Q: What chemical problem does this site pose for a nanobody?

A: The target, a YqcC family protein from Parashewanella, presents helices and loops where aromatic and aliphatic side chains lie among charged and polar ones. A binder has to cover the oily surface without stranding the polar groups. All structures and binding changes here are computational predictions, not observations.

Q: Numbering runs sequentially along each chain, without an antibody scheme, and every change is in the binder. The target is: MTQLIQQKLQLIEQMLKKHDLWSAQTPTTEQLSSTTPFAYDVMPFEQWLQFIFIPKIQFLIDSEQALPSSMSISPMAEHVWGQQAQLEPLIELLKATDTLFND

The starting nanobody, our first incumbent, is: QVQLQESGGGLVQPGGSLRLSCAASGRTENAWASSWFRQAPGKEREFVAVAYRGSGRTFYADSVQGRFTVSRDDAKNTVYLQMNSLKPEDTAVYYCAIDVMLSILSNVRYWGQGTQVTVSA

Predicted starting complex, target first:
Amino acid sequence: MTQLIQQKLQLIEQMLKKHDLWSAQTPTTEQLSSTTPFAYDVMPFEQWLQFIFIPKIQFLIDSEQALPSSMSISPMAEHVWGQQAQLEPLIELLKATDTLFND
Amino acid sequence: QVQLQESGGGLVQPGGSLRLSCAASGRTENAWASSWFRQAPGKEREFVAVAYRGSGRTFYADSVQGRFTVSRDDAKNTVYLQMNSLKPEDTAVYYCAIDVMLSILSNVRYWGQGTQVTVSA
Repeated sequence: MTQLIQQKLQLIEQMLKKHDLWSAQTPTTEQLSSTTPFAYDVMPFEQWLQFIFIPKIQFLIDSEQALPSSMSISPMAEHVWGQQAQLEPLIELLKATDTLFND
Repeated sequence: QVQLQESGGGLVQPGGSLRLSCAASGRTENAWASSWFRQAPGKEREFVAVAYRGSGRTFYADSVQGRFTVSRDDAKNTVYLQMNSLKPEDTAVYYCAIDVMLSILSNVRYWGQGTQVTVSA
């Protein structure tokens, strides 16, 4: 289970880079101060994945803590990227990642 | 809760170096990221650097990239900021912050009280 999720994190990073969604610049102070779900009001979903989601999941893996159950990130991916056909493989990757959280 | 104490600030000449420390105490088991911010007089607080606990990845503001290094000592619950090649524009109060995970979607951030760094020409 942990190895499968680690592999998904690596694939998410690779796909974000492939589609020029991986930021070379760090988030702003305002973006890092958000308390809204997915930081929706202050950062793009891809930056939330890069600077919040991936680091949090990696921390849980490395500290051998329980991963979230019943969490679902792919609905947000469909919301923000659903009309961009070139991003469908990234949406499908996030759906597959959600399946691992529900095991 | 978490308490943070910065130290290591002071007065330094341009081109000099300082090492800031941020010691954390309290419930830190779910602390997943440690950050440095700074606030110059009359300006808004701005991001300087972040260190992620799990991956060990670090990120820096463009203005300090290549000059500042953030690091952690997990045994001491301490994060450091090594500041080299200091410039007058680095003059600010430096704050550490620690992010404690409540869930994937929510987080509590704790702040230290700040330490003054002055780079005088």

The first trial is I104V, in CDR3. Ile104 rests against target Phe53, Lys56, Ile57 and Met71, and its backbone hydrogen-bonds to Lys56. Briefly, the predicted effect on binding?

A: Essentially none, so the incumbent stays. Valine keeps the backbone bond and lies against target Trp48, Phe53 and Pro68. This hydrophobic patch seems to accept a slightly smaller branched side chain.

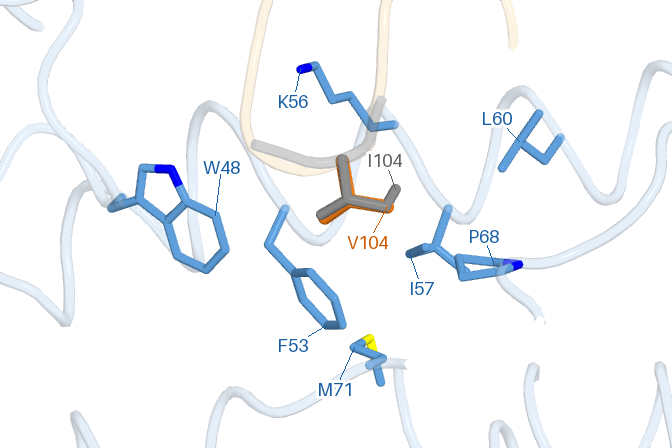
I104V, old side chain gray and new orange, with target residues including Trp48, Phe53 and Lys56 in blue. Here and below, any dashes link polar atoms that lie close in one sampled model; the text goes by what most predictions agree on, which may be fewer bonds.

Q: Next, I104V comes with R53M and R109K. Binder Arg53 leans on target Phe59, while Arg109 grazes target Leu32 and Ser33. Is predicted binding enhanced?

A: No, diminished, and the variant has no reliable placement. Since I104V alone is neutral, suspicion falls on the arginine replacements, though neither is isolated.

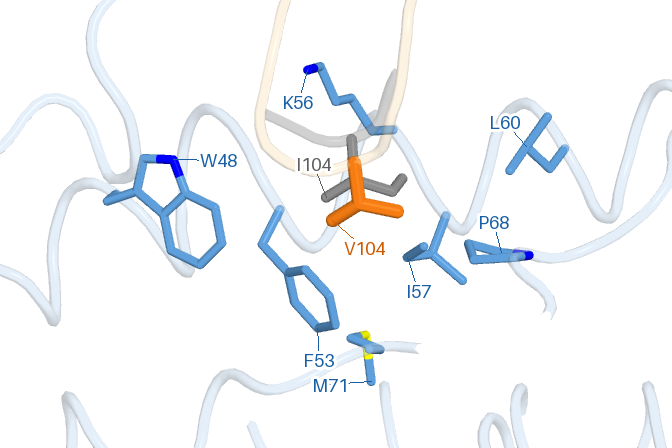
I104V near target Phe53, Ile57 and Met71.

Q: In CDR1, Trp32 covers target Ile52, Pro55, Lys56 and Phe59. Is modelled binding worse or better with W32L?

A: Far worse, with no dependable binding geometry. Leucine is hydrophobic too, but probably cannot span this stretch of helix as the broad, flat indole does.

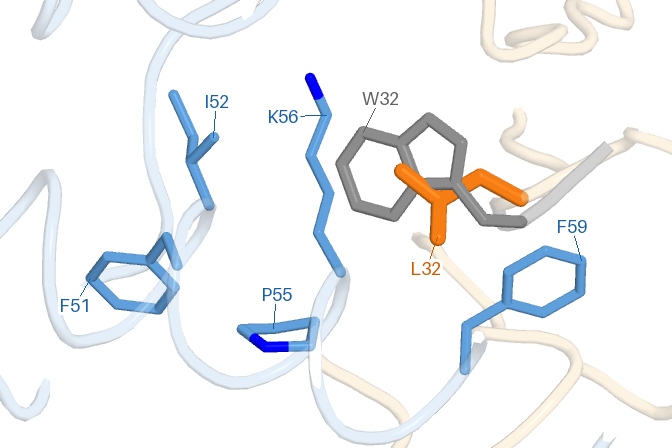
W32L beside target Ile52, Pro55, Lys56 and Phe59.

Q: Binder Ser103 hydrogen-bonds through its backbone to target Lys56. Would S103E be expected to bind better or worse than the incumbent?

A: Worse. The backbone bond survives, and binder Arg109 gains a hydrogen bond to target Ser33, so the contacts do not explain the loss. The glutamate forms no salt bridge with the lysine.

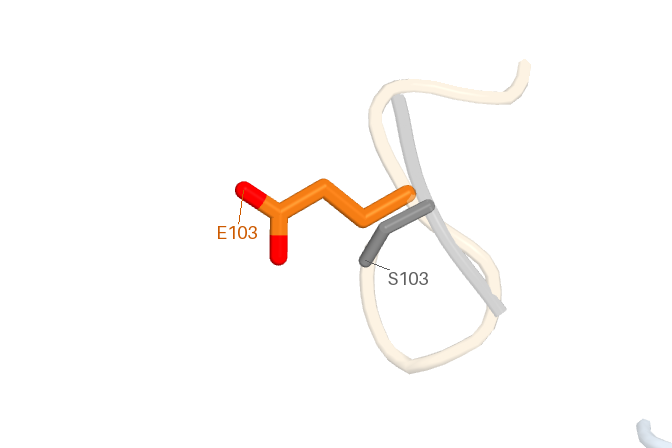
S103E, with no target residue close enough to draw.

Q: Binder Glu29 only brushes target Phe59 and Gln65. Is E29D predicted to bind worse than the incumbent?

A: No, it is equivalent, and is not kept. Aspartate makes the same faint contacts, so shortening this peripheral acid probably matters little.

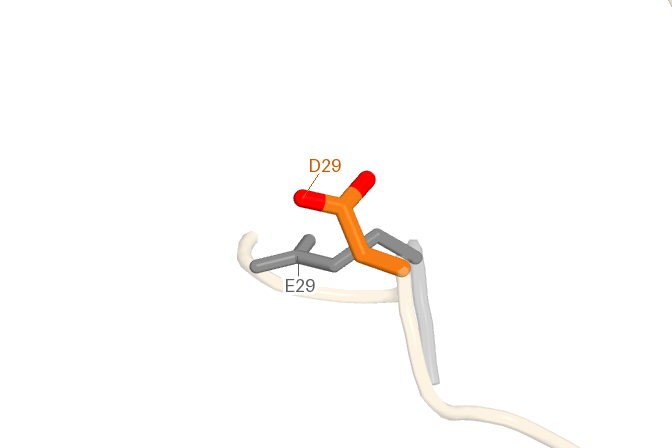
E29D, with no target residue near enough to show.

Q: Now G54M, S103G and L105K together. Binder Gly54 skirts target Gln58, Phe59 and Asp62, Ser103 has its backbone bond, and Leu105 nestles against target Phe38 and Trp48. What is the forecast for binding?

A: It is greatly impaired, and no trustworthy complex emerges. Burying a lysine charge at Leu105's aromatic patch is a plausible cost, but the other changes could contribute.

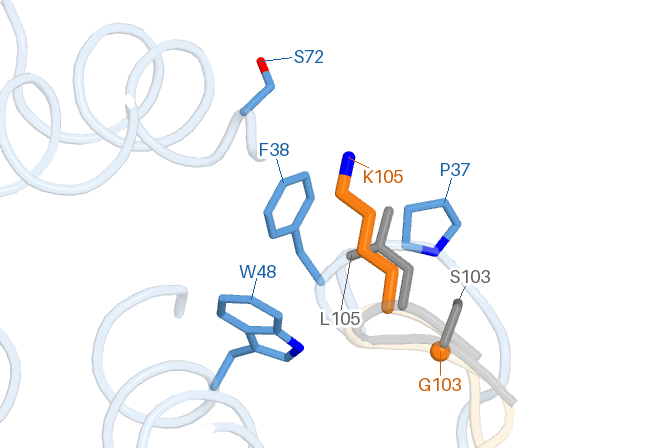
L105K and S103G near target Pro37, Phe38 and Trp48.

Q: Binder Asn30 hydrogen-bonds to target Gln65. Does N30R enhance predicted binding?

A: Yes, and it becomes the incumbent. Arginine keeps the Gln65 bond. Elsewhere, the backbone of binder Glu29 bonds to Gln65, Asn107 bonds to target Lys56, and Arg109 settles against target Leu32, although Ile104 loses its packing against Lys56. The longer side chain may let the loops seat more favorably.

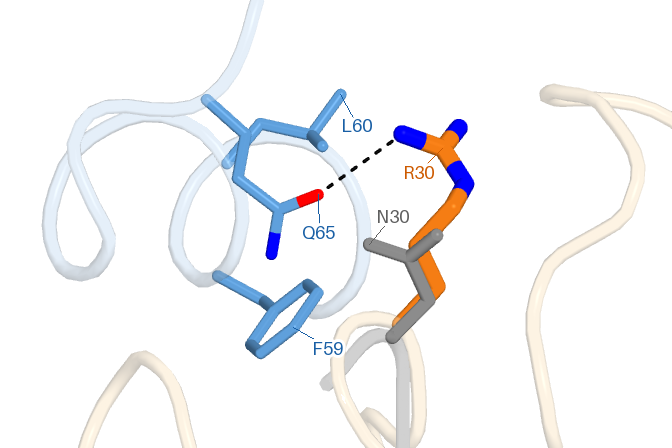
N30R beside target Phe59, Leu60 and Gln65.

Q: Binder Ile104 now sits among target Trp48, Phe53, Ile57 and Pro68. With I104Q, is computed binding worse or better?

A: Much worse, and its position on the target becomes uncertain. Given that valine is tolerated, the likely problem is a polar amide shedding water to enter a greasy hollow.

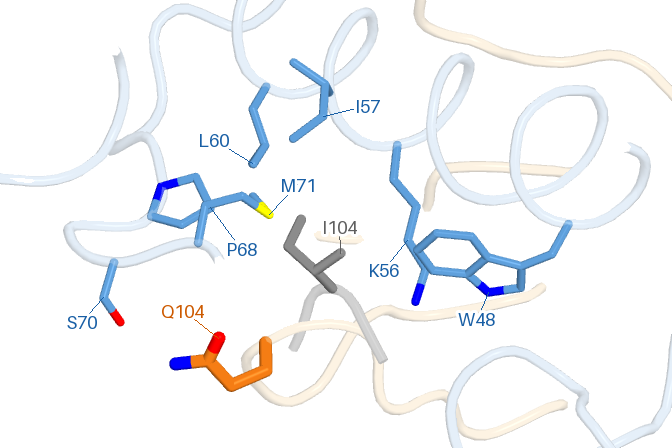
I104Q laid onto the earlier design's pose, near target Trp48, Ile57 and Pro68.

Q: The next trial combines E29P, Y52D and G54P. Binder Glu29 has its backbone bond to target Gln65, Tyr52 bonds to the backbone of target Phe51 and rests on Pro55, and Gly54 makes only glancing contact. Would this bind better or worse in the model?

A: Far worse than the incumbent, without a credible arrangement. Aspartate lacks tyrosine's ring and reach, and prolines restrict the backbone and remove its NH donors. Any of these could be responsible.

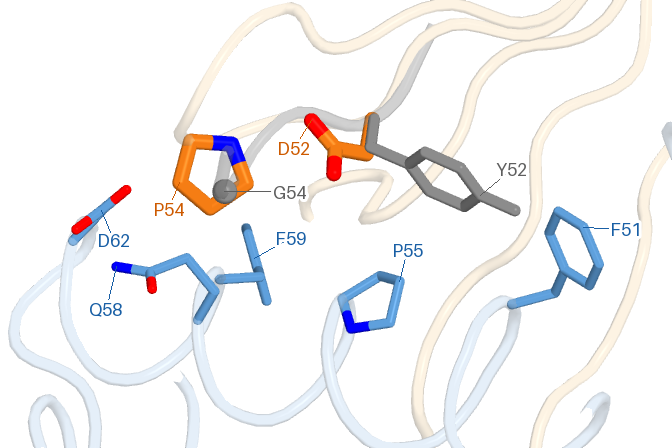
G54P and Y52D laid onto the earlier design's pose, near target Phe51, Pro55 and Phe59.

Q: Binder Arg109 lies against target Leu32 and hydrogen-bonds to Ser33. Is R109I expected to be the weaker binder?

A: Yes, it is worse. Isoleucine touches Ser33, but its side chain cannot hydrogen-bond, and the Leu32 contact goes. This spot appears to suit a long side chain with a polar tip.

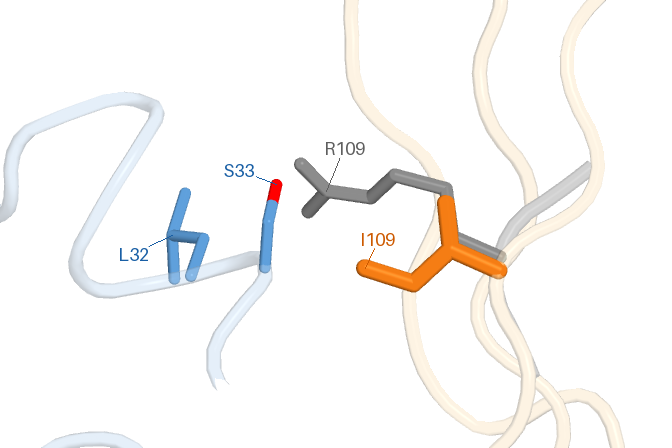
R109I beside target Leu32 and Ser33.

Q: Take W32Y, G54N and R109Y together. Binder Trp32 covers the helix around target Pro55, Gly54 skims target Gln58, Phe59 and Asp62, and Arg109 engages target Leu32 and Ser33. In short, the predicted effect?

A: Binding is severely impaired, with no settled placement. Trp32 and Arg109 have each proved sensitive alone, so losing both may be costly, but the blame cannot be divided among these changes.

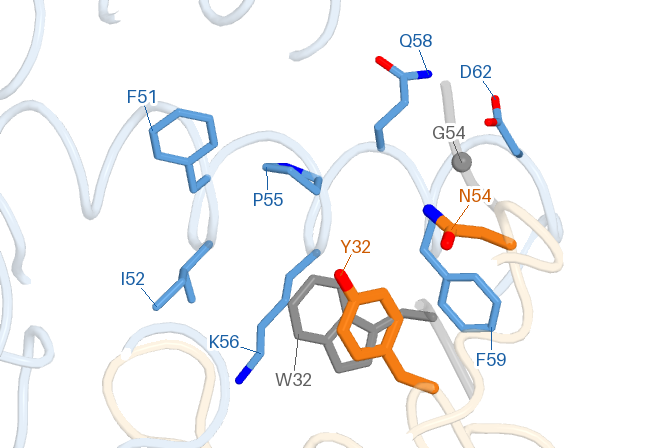
W32Y and G54N near target Ile52, Pro55, Phe59 and Asp62.

Q: Binder Leu105 contacts target Phe38 and Trp48. Is modelled binding enhanced by its isomer, in L105I?

A: No, diminished. Isoleucine reaches the same rings, but binder Phe47 loses target Thr26 and Arg109 loses target Leu32. Branching closer to the backbone may shift how the nanobody sits, so shape seems to count alongside hydrophobicity.

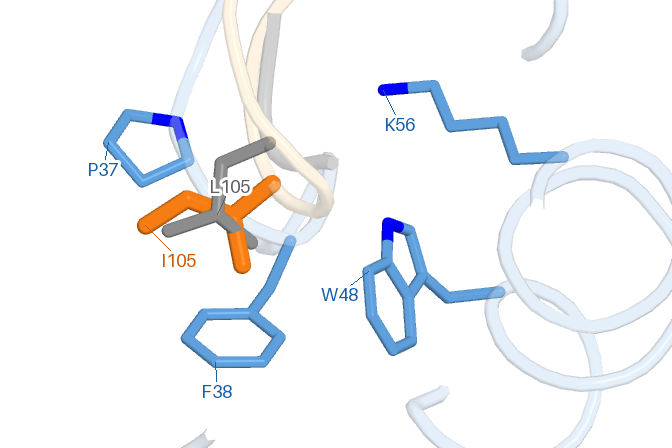
L105I beside target Phe38 and Trp48.

Q: Next come R30N, I104V and V108T. Binder Arg30 bonds to target Gln65, Ile104 occupies its hydrophobic hollow, and Val108 has no consistent target contact. Is predicted binding worse or better?

A: Worse. Asn30 still bonds to Gln65, Val104 keeps hydrophobic contacts, and Thr108 stays uninvolved. However, the bonds from binder Glu29 to Gln65 and from Asn107 to target Lys56 vanish. Both arrived with N30R, which points toward the reversal, though V108T is never tested alone.

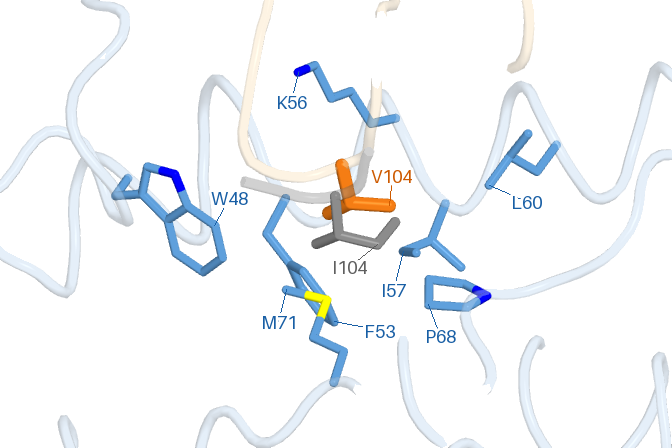
I104V among target Phe53, Ile57, Pro68 and Met71.

Q: Consider E29S, F59Y and N107H. Binder Glu29 bonds through its backbone to target Gln65, the binder's Phe59 lies against target Thr26 and Phe51, and Asn107 bonds to target Lys56. Would the model have this bind better or worse than the incumbent?

A: Better, and all three changes carry forward. Ser29 keeps the backbone bond, Tyr59 meets target Pro27 and Phe51, and His107 both bonds to Lys56 and lies against it. Rings bearing polar groups plausibly suit this mixed surface, but no single change can claim the gain.

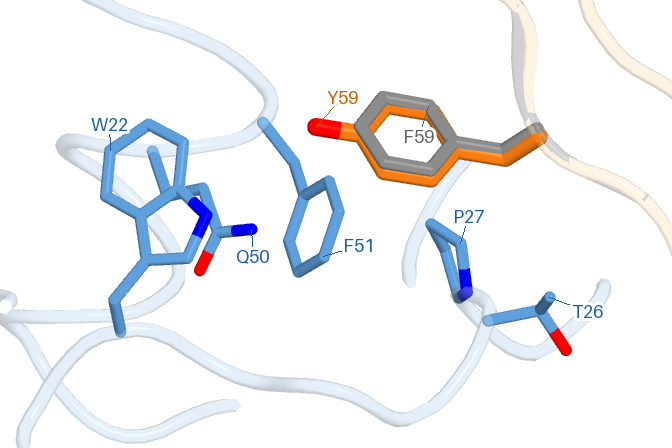
F59Y near target Thr26, Pro27, Gln50 and Phe51.

Q: Binder Ser106 also offers its backbone to target Lys56. Is S106G worse at binding, by the prediction?

A: No, about equal, and the incumbent stands. Glycine makes the same backbone bond, suggesting that the serine hydroxyl adds little.

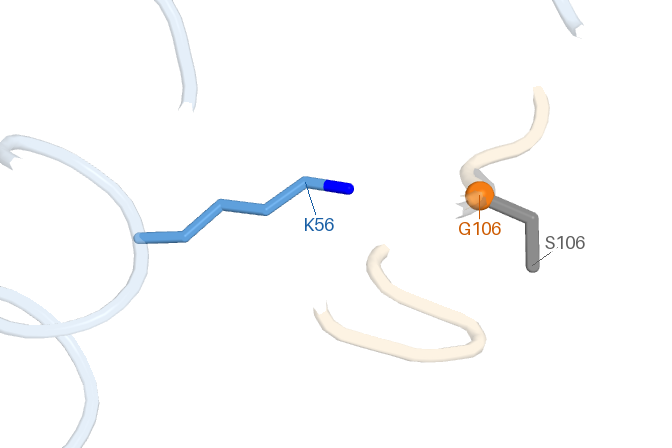
S106G beside target Lys56.

Q: In CDR2, Ser55 is in marginal contact with target Gln58 and Asp62. Briefly, S55G and predicted binding?

A: It improves, giving a new incumbent. The backbone of Gly55 hydrogen-bonds to target Asp62. Glycine's flexibility and lack of a side chain probably let the loop approach the carboxylate.

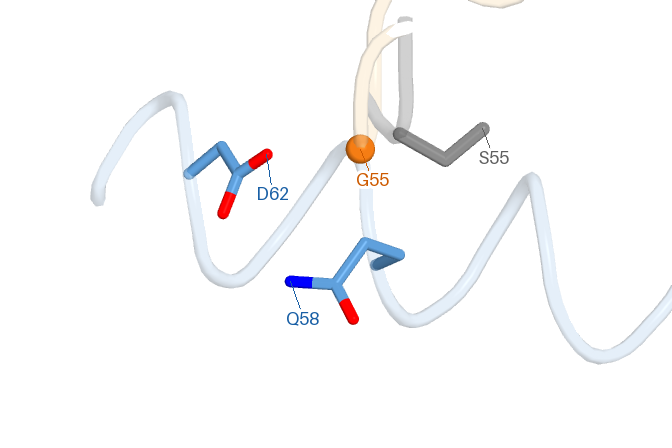
S55G beside target Gln58 and Asp62.

Q: I104V returns on this background, where Ile104 touches target Trp48, Phe53, Ile57, Pro68 and Met71. Is computed binding enhanced?

A: No, essentially unaltered, so isoleucine stays. Valine gives up Ile57 but retains the other contacts and the backbone bond to target Lys56, which is apparently enough.

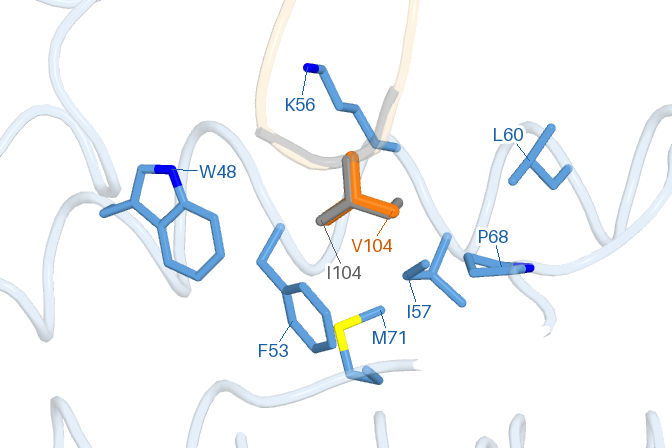
I104V among target Trp48, Phe53, Ile57, Pro68 and Met71.

Q: Now W32K, Y59S and M101E. Binder Trp32 covers its helical patch, Tyr59 contacts target Thr26 and Phe51 and bonds to Gln50, and Met101 lies across target Lys56, Phe59 and Leu60. Is expected binding worse or better?

A: Far worse, and no convincing complex forms. Two hydrophobic side chains become charged and a ring disappears, probably stripping away much of the nonpolar contact. Their separate costs are unknown.

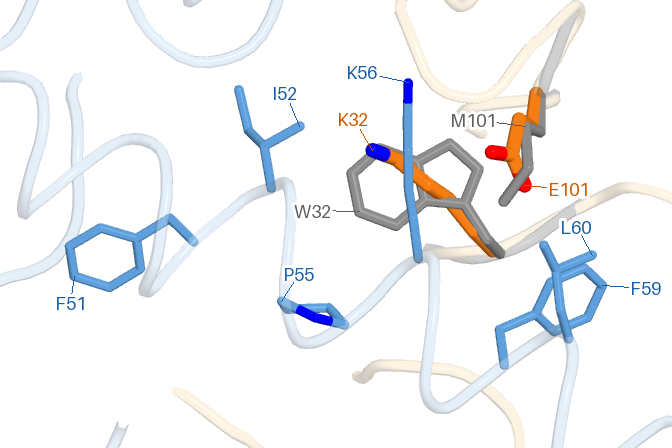
W32K and M101E laid onto the earlier design's pose, near target Pro55, Lys56, Phe59 and Leu60.

Q: Binder Ser29 bonds through its backbone to target Gln65. Would S29D be predicted to bind better or worse than the incumbent?

A: Neither; it is about the same and is not adopted. Aspartate preserves the bond, consistent with the main chain doing the work here.

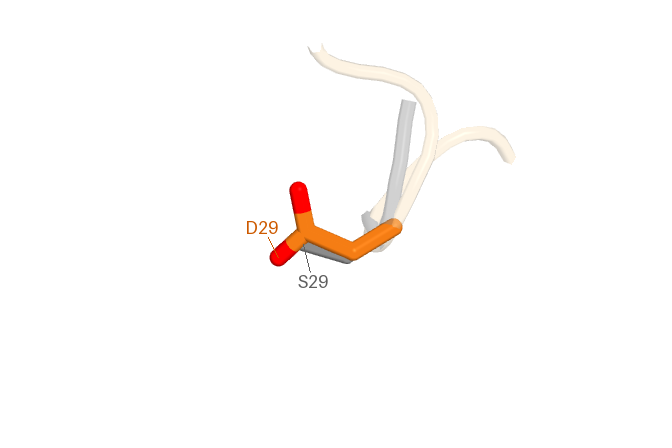
S29D, with no target residue within drawing distance.

Q: Which design is best overall?

A: The one carrying E29S, N30R, S55G, F59Y and N107H. It is predicted to bind far better than the start, with moderate confidence in the modelled interface. Its sequence is: QVQLQESGGGLVQPGGSLRLSCAASGRTSRAWASSWFRQAPGKEREFVAVAYRGGGRTYYADSVQGRFTVSRDDAKNTVYLQMNSLKPEDTAVYYCAIDVMLSILSHVRYWGQGTQVTVSA

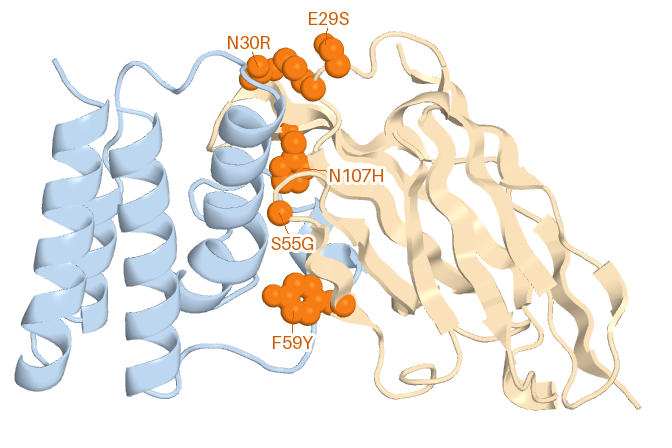
The final complex, target pale blue and binder pale orange, with side chains that differ from the start as orange spheres.

Q: What does this target want from a binder?

A: The predictions favor a hydrophobic core of specific shape: tryptophan at binder position 32 over the helix around target Pro55, isoleucine or valine at 104 near target Phe53, and leucine at 105 against target Phe38 and Trp48. Binder Tyr52 and Met101 add contact, though neither is tested alone.

Around that core, they favor hydrogen bonds. Target Lys56 engages the backbone at binder positions 103, 104 and 106, along with His107. Binder Arg30 reaches target Gln65, Gly55 reaches target Asp62, and Arg109 reaches target Ser33, while an untested salt bridge joins binder Arg57 to target Glu13. Binder Tyr59 and His107 are supported only as a group with Ser29.

Position 29 accepts serine or an acid, and 106 accepts serine or glycine. The predictions argue against shrinking Trp32, making 104 polar, swapping Leu105 for isoleucine, putting glutamate at 103, or trading Arg109 for a short hydrophobic side chain.